# Designing a minibinder for a CENP-V/GFA domain-containing protein

The target is a CENP-V/GFA domain-containing protein from *Permianibacter aggregans*.

Target sequence: MISSHGQCHCGNISLDIQYPETIHSFTAGVCRCQFCRMHGAMWLGLPISQLQVQAELASQAHFYDDDLLGVRYLLCRHCGVLTSVFSEIENQTYAMVNAGVVNLPTHIKTDVFQYGPYPNLAGRLQIRKESWLSTVKFSRELDRLLKREEQMAQAQQDG

Starting binder sequence: GEELKIEELTVEEFLENLEELNKKYPEANVIVISLGLIYSSRPLSGEEFKKLVEEAKKIGAKEIRVYLYNPETDEMFAFSVSLN

Folding the sequences together gives this model.
Amino acid sequence: MISSHGQCHCGNISLDIQYPETIHSFTAGVCRCQFCRMHGAMWLGLPISQLQVQAELASQAHFYDDDLLGVRYLLCRHCGVLTSVFSEIENQTYAMVNAGVVNLPTHIKTDVFQYGPYPNLAGRLQIRKESWLSTVKFSRELDRLLKREEQMAQAQQDG
Amino acid sequence: GEELKIEELTVEEFLENLEELNKKYPEANVIVISLGLIYSSRPLSGEEFKKLVEEAKKIGAKEIRVYLYNPETDEMFAFSVSLN
């Protein structure tokens, strides 16, 4: 396993990545959806790879959900940088990282993703399971933030 | 729900199908996934695929997963290509 590091511009959100030594080249996908286009996001997936996500100040981390695509984005509230995207599939978290926030030993090639306005969800989920980072851990502080946001969303729905 | 059907092929069978798929879906995104390998192109050439097969074999992969996505129709085709 080779280790790499990334962070948002202010350093609040940090990413630690471990990927197989057999991966010699990197391709990031440029998503054409409105949200990703607005951020200029370049999504890097790494099969059989691990991701640890930390925040120095979890209160300055922001999770933003897109229920149609079944994804959750992570942004820094302080510097505004979009760092990562997550999908929960069968009780496992999968991730891609924004290629702009990580350091890799070689150039990252980019390619354009073209998905229709409403995804073939089954196909998208299968690709995520095969090509996204598949062992994702949040720091204790970020786990607490996620649990609080889930509890608050549930209380509003029930209330 | 909708279930994605995965067609199992040999390398030769896939190369034959690939020529027809490129003619029928010239704007499709093709995503190739294997052990330690992700590749994408629009379209995927037979020569590109042969190079990917050699790379995948070198790292010990037994199969290559290929997704062909047509953005005009939101259709996706999936193949499992057996190596050796």

All structures and effects described here are a model's predictions, plausible but untested by experiment.

## Candidate 1

The binder loop substitutions L4→E and D74→Q are expected to give a much weaker binder than the starting design. Originally, L4 rests against target Q126, while D74 contacts target P119 and N120 and hydrogen-bonds to the N120 backbone. The candidate cannot be placed reliably on the target, so its contacts are unknown. The starting design remains the current lead.

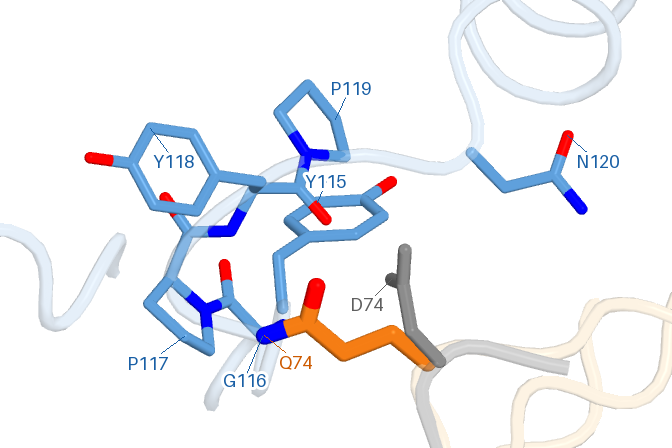
D74→Q overlaid on the earlier pose near target P119 and N120, with the old side chain gray, the new one orange and target residues blue. These views use one predicted model apiece and draw its polar contacts as dashes; the text goes by what most predictions agree on, which may be fewer bonds.

## Candidate 2

With E2→Q, Y67→W and M76→R, the expectation is a much weaker binder. The current lead's strand residues Y67 and M76 both meet I127 on a target helix. No dependable pose emerges, but tryptophan may be too bulky there, or arginine too polar.

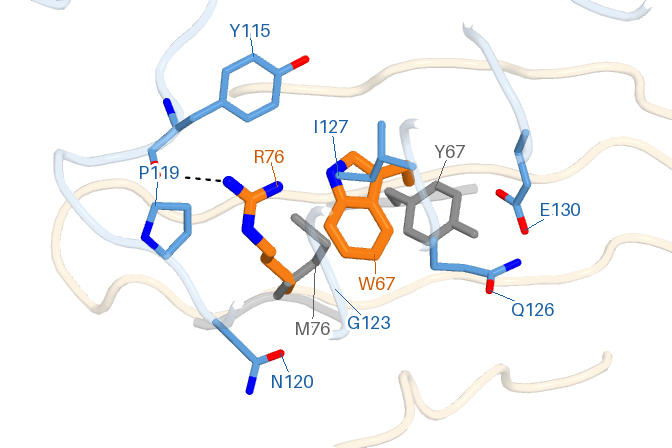
Y67→W and M76→R beside target G123, Q126, I127 and E130.

## Candidate 3

Combining E2→M and R42→Q, both in loops, should leave predicted binding about unchanged. Binder position 2 still grazes target A122. Position 42 loses contact with target Q114, while binder N29 gains a hydrogen bond to that residue's backbone. The arginine contact seems dispensable or replaceable. Neither substitution is kept.

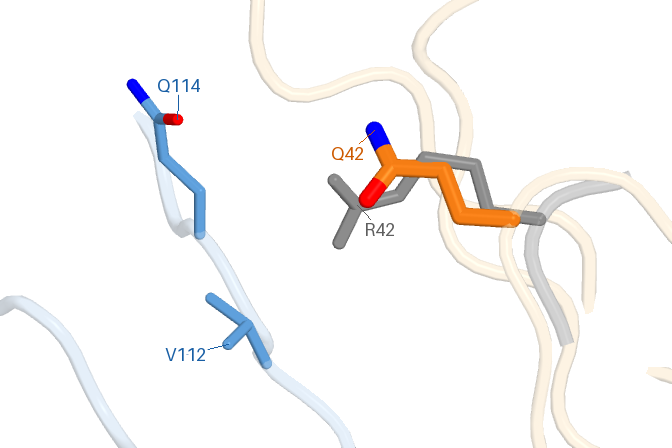
R42→Q near target V112 and Q114.

## Candidate 4

This candidate carries E2→R and D74→S and is expected to be a weaker binder. Its placement is uncertain. Since binder E2 only skims target A122, a plausible cause is that the short, neutral serine cannot reproduce aspartate's hold on the target N120 backbone.

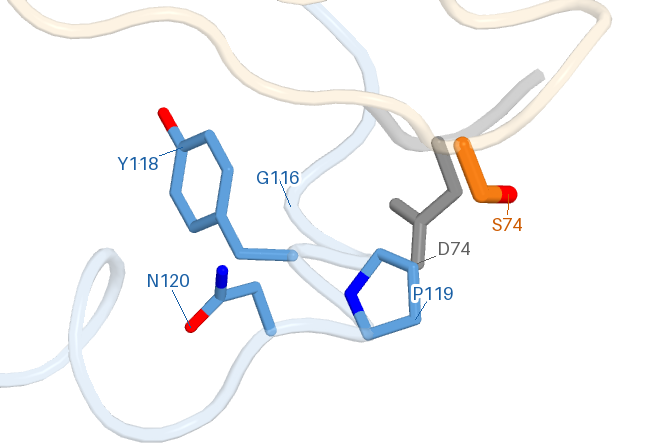
D74→S beside target P119 and N120.

## Candidate 5

A weaker binder is expected from R42→N with Y67→E. In the current lead, Y67 lies across target Q126, I127 and E130. The new contacts are unresolved, but glutamate removes the ring and could bring a negative charge close to that of E130.

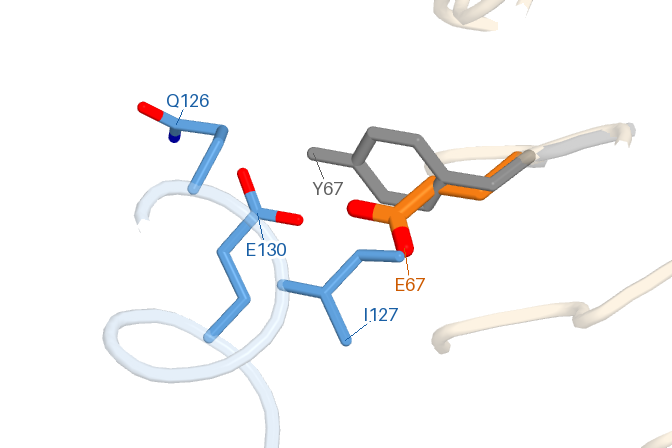
Y67→E overlaid on the earlier pose at target Q126, I127 and E130.

## Candidate 6

Together, I33→Y, S34→L and M76→S are expected to make a weaker binder. The first two enlarge binder loop residues near target E130, S131 and P47. The third shortens the side chain covering target G123 and I127. Without a trustworthy pose, crowding and lost nonpolar contact are both possible.

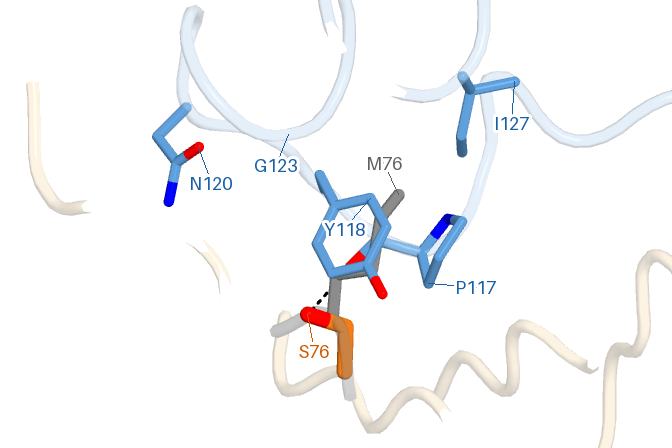
M76→S near target N120, G123 and I127.

## Candidate 7

The pair R65→Q and M76→H yields what is expected to be a much weaker binder. Binder strand residue R65 forms a salt bridge with target E130, which neutral glutamine cannot make, and histidine is more polar and rigid than methionine. Either could explain why no clear pose emerges.

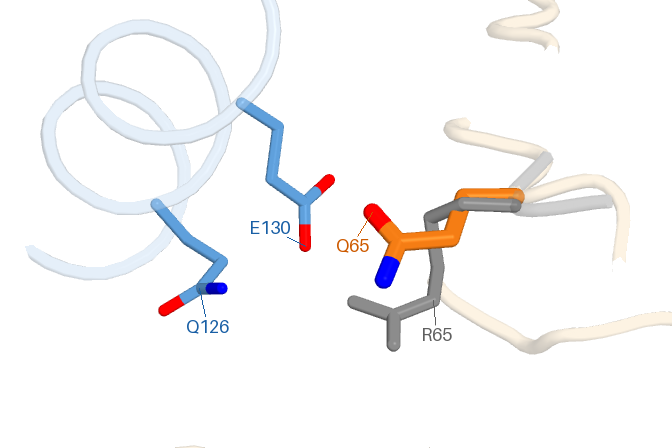
R65→Q overlaid on the earlier pose by target Q126 and E130.

## Candidate 8

After L35→M, R65→H and Y67→D, the design is expected to be a much weaker binder. Binder strand residue L35 only brushes target I48, whereas R65 and Y67 both engage target E130. The new arrangement is unknown, but exchanging a positive, aromatic pair for a net negative one probably suits that glutamate poorly.

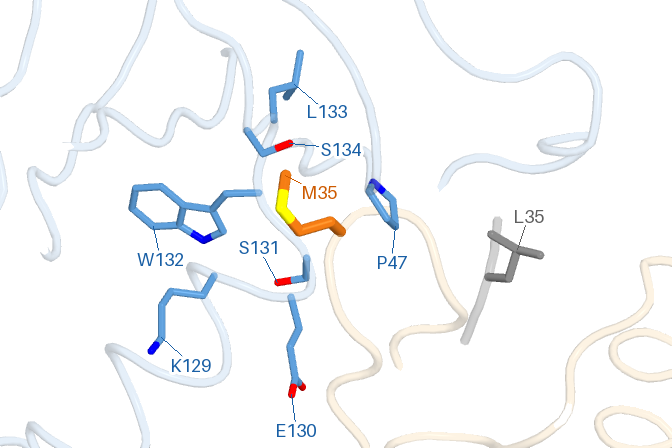
L35→M overlaid on the earlier pose near target P47 and K129 through S134.

## Candidate 9

Here I38→V, Y67→E and P71→A are expected to produce a much weaker binder. The current lead's strand residue I38 meets target S131, and its loop residue P71 meets target Q114. Trimming both may compound the loss of the ring at 67, although there is no reliable pose to check.

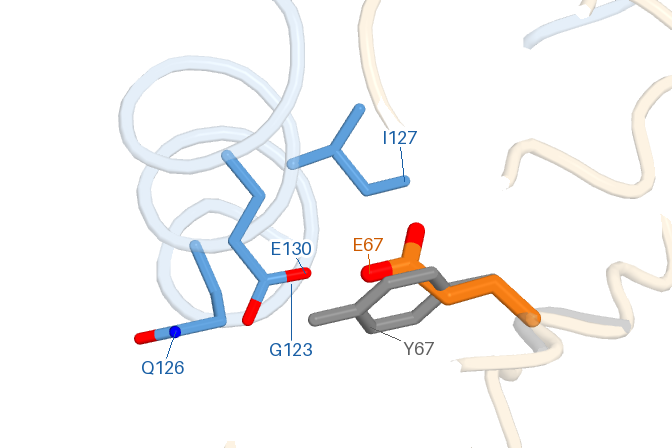
Y67→E overlaid on the earlier pose beside target G123, Q126, I127 and E130.

## Candidate 10

A much weaker binder is the expected result of the strand substitutions N29→L, L35→Y and Y67→Q. The candidate finds no settled position. Binder N29 and L35 make only glancing contacts beforehand, so suspicion falls on removing the ring at 67, even with no charge added.

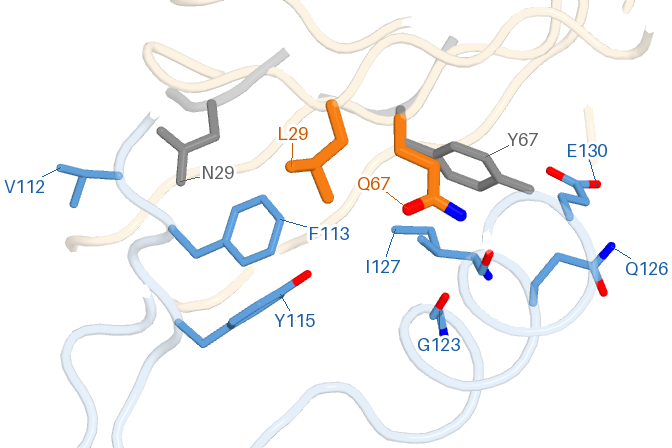
Y67→Q and N29→L overlaid on the earlier pose near target F113, I127 and E130.

## Candidate 11

Carrying R42→L, P71→R and D74→E, this candidate is expected to bind about as well as the current lead. Binder positions 42 and 71 let go of target Q114, and R71 approaches the like-charged target R32. Binder E74 only grazes target P119 and N120, and packing at target E130 and S131 thins. The retained negative charge at 74, or a new contact between binder M76 and target N120, may limit the cost. Nothing is carried forward.

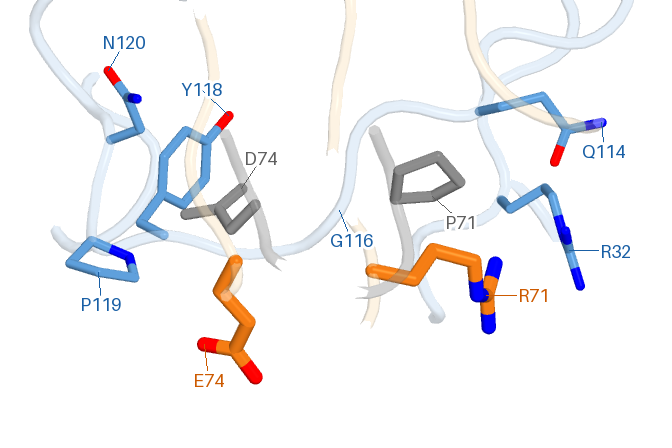
D74→E and P71→R with target R32, Q114, P119 and N120.

## Candidate 12

Introducing Y67→L and D74→L is expected to give a much weaker binder. Leucine side chains cannot make the original hydrogen bonds to target E130 and N120. The pose is unresolved, but hydrophobicity alone appears insufficient at one or both sites.

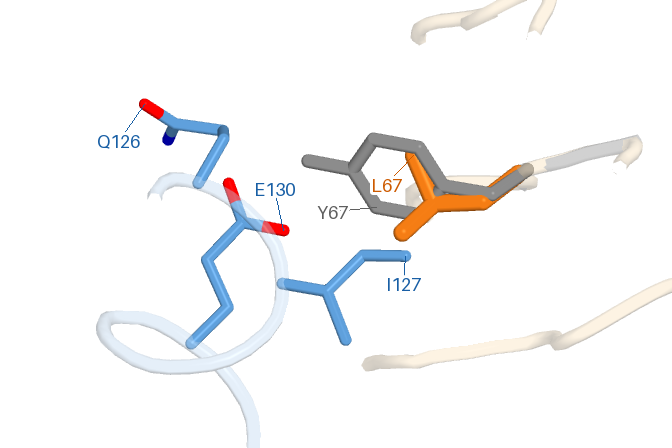
Y67→L overlaid on the earlier pose at target Q126, I127 and E130.

## Candidate 13

With I38→V, R42→P and M76→E, a weaker binder is expected. Its contacts cannot be assigned. Burying glutamate against target G123 and I127 would probably be costly, though the shorter valine or a loop stiffened by proline could also contribute.

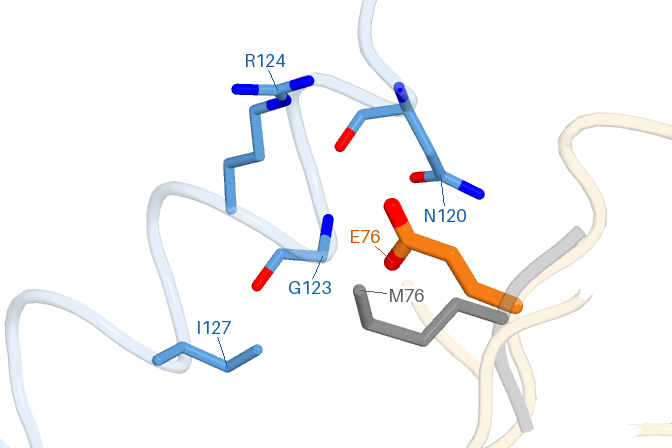
M76→E overlaid on the earlier pose near target G123, R124 and I127.

## Candidate 14

The substitutions N29→Y, L35→G and I59→R leave expected binding essentially level. Binder Y29 settles against target F113, while G35 and the helix residue R59 only skim the target. Losses at target Q126, E130 and S131 may offset the new aromatic contact. The starting design is still the current lead.

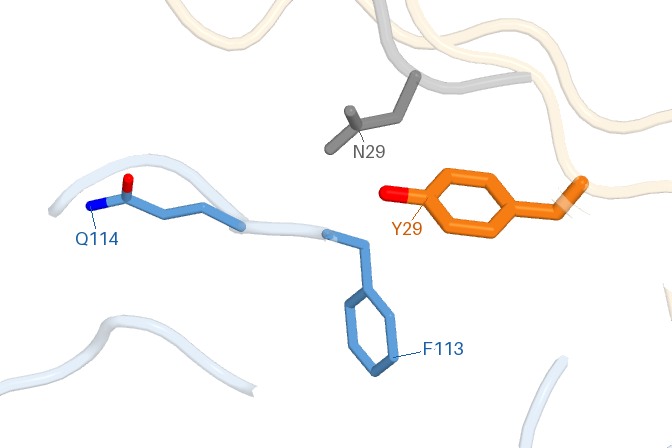
N29→Y near target F113 and Q114, with the old binder overlaid on the new pose.

## Candidate 15

This candidate combines E27→R, S34→N and Y67→F and is expected to be a stronger binder. Binder strand position 27, previously without a consistent partner, now reaches target Q114. Position 34 exchanges a faint contact with target P47 for hydrogen bonds from its backbone to target T22 and I23. Binder F67 stays against target Q126 and I127 without tyrosine's hydrogen bond to E130, suggesting that the ring matters more than the hydroxyl.

The pose also shifts. Binder L4, I6 and N29 gain interactions with target A122, Q126 and Q114, respectively, while binder I33 and I38 leave target S131. No single substitution can take the credit, and all three pass into the current lead.

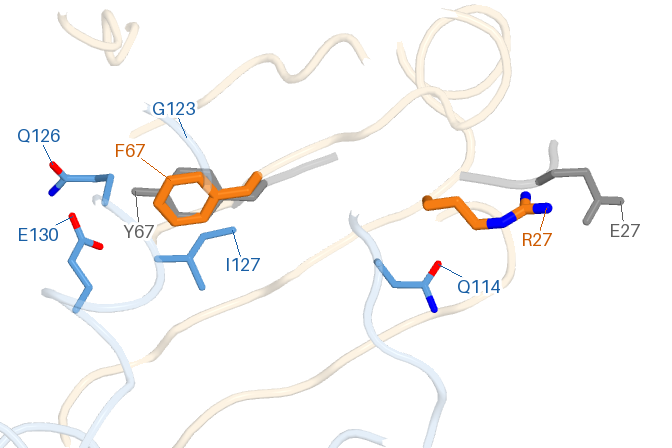
Y67→F and E27→R with target Q114, Q126, I127 and E130.

## Candidate 16

Adding N29→H, I33→E and G36→F is expected to make a weaker binder than the current lead. Binder position 29 trades a hydrogen bond to the target Q114 backbone for one to Y115. Position 33 leaves target I48, and the strand residue F36 finds no lasting partner. Binder N34 and P71 gain contacts, but R27, Y39 and Y69 lose some. These mixed changes do not clearly explain the result, and the candidate is set aside.

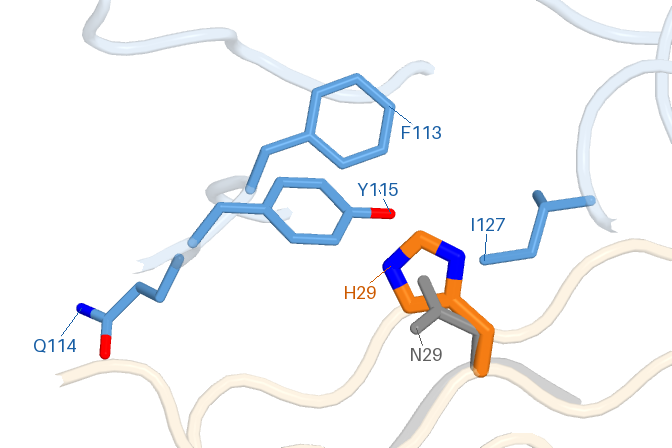
N29→H among target F113, Q114, Y115 and I127.

## Candidate 17

From G36→L and M76→N, a much weaker binder is expected. No credible pose remains. Leucine may crowd target I23 and P47, which the glycine lightly contacts, and asparagine is probably too short and polar to cover target G123 and I127. The current lead stands.

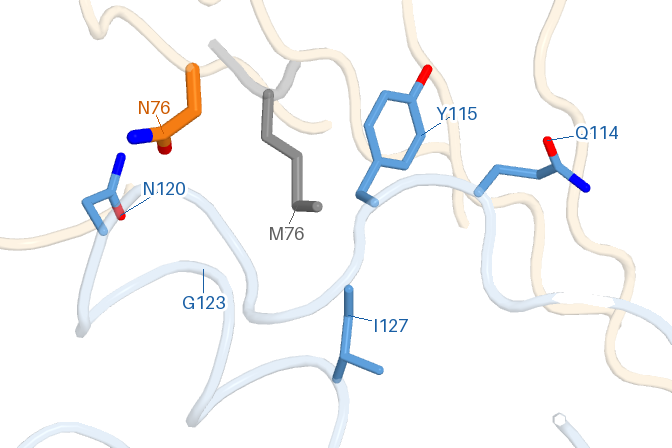
M76→N near target N120, G123 and I127.

## Candidate 18

With I33→A and Y69→N, the design is expected to be a much stronger binder, and it becomes the current lead. Binder I33 sits against target I48, whereas alanine only brushes that area. The strand residue Y69 contacts target Q114 through G116 and hydrogen-bonds to the G116 backbone, whereas asparagine merely grazes Q114.

Elsewhere, binder Y39 gains contact with target A28, and binder S41 forms hydrogen bonds to target D111. Binder L4 loses target A122, and N29 loses its bond to target Q114. The smaller side chains may let the binder seat better overall, although their separate effects are unknown.

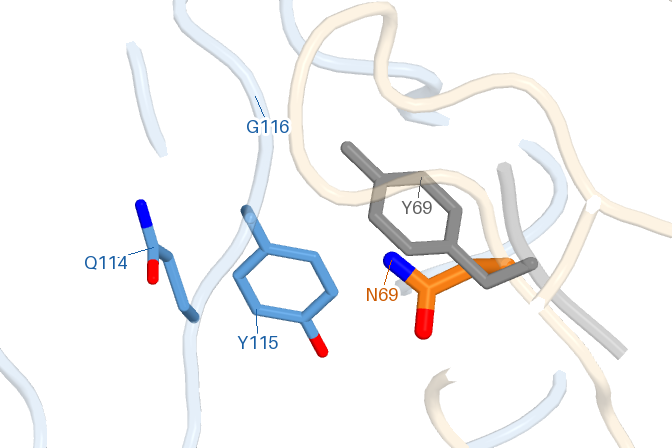
Y69→N beside target Q114, Y115 and G116.

## The resulting design

Candidate 18 is the best design overall. It carries E27→R, I33→A, S34→N, Y67→F and Y69→N, has a confidently modelled interface, and is expected to be a much stronger binder than the starting design.

Final binder sequence: GEELKIEELTVEEFLENLEELNKKYPRANVIVANLGLIYSSRPLSGEEFKKLVEEAKKIGAKEIRVFLNNPETDEMFAFSVSLN

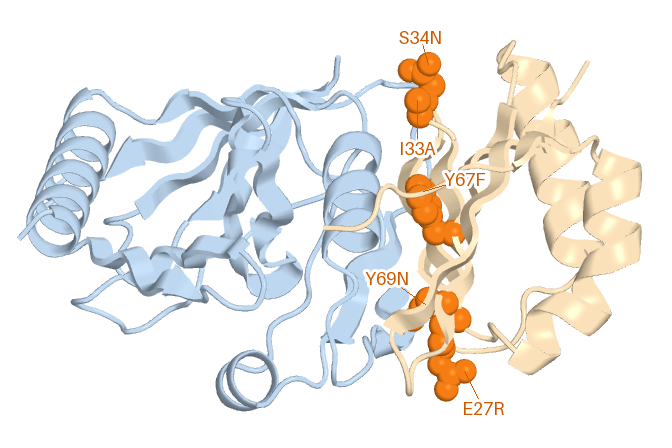
The final complex, with the target pale blue, the binder pale orange and side chains that differ from the start as orange spheres.

## What this target wants from a binder

Along the target helix from G123 to E130, the predictions favor a flexible nonpolar methionine at binder position 76, a phenyl ring at 67, and a positive arginine at 65 paired with E130. They also favor an acidic residue at 74, where the final aspartate hydrogen-bonds to the target G116 and N120 backbone and forms a salt bridge with target R124.

Binder Y39 extends the interface with a ring over target T27 through G29 and F113, while binder S41 and the N34 backbone hydrogen-bond to target D111 and T22, respectively. Smaller side chains at binder positions 33 and 69 are favored as a pair.

The predictions disfavor polar or charged residues at 76, nonaromatic residues or tryptophan at 67, and loss of charge at 65 or 74. Because every candidate combines substitutions, each of these preferences is an inference.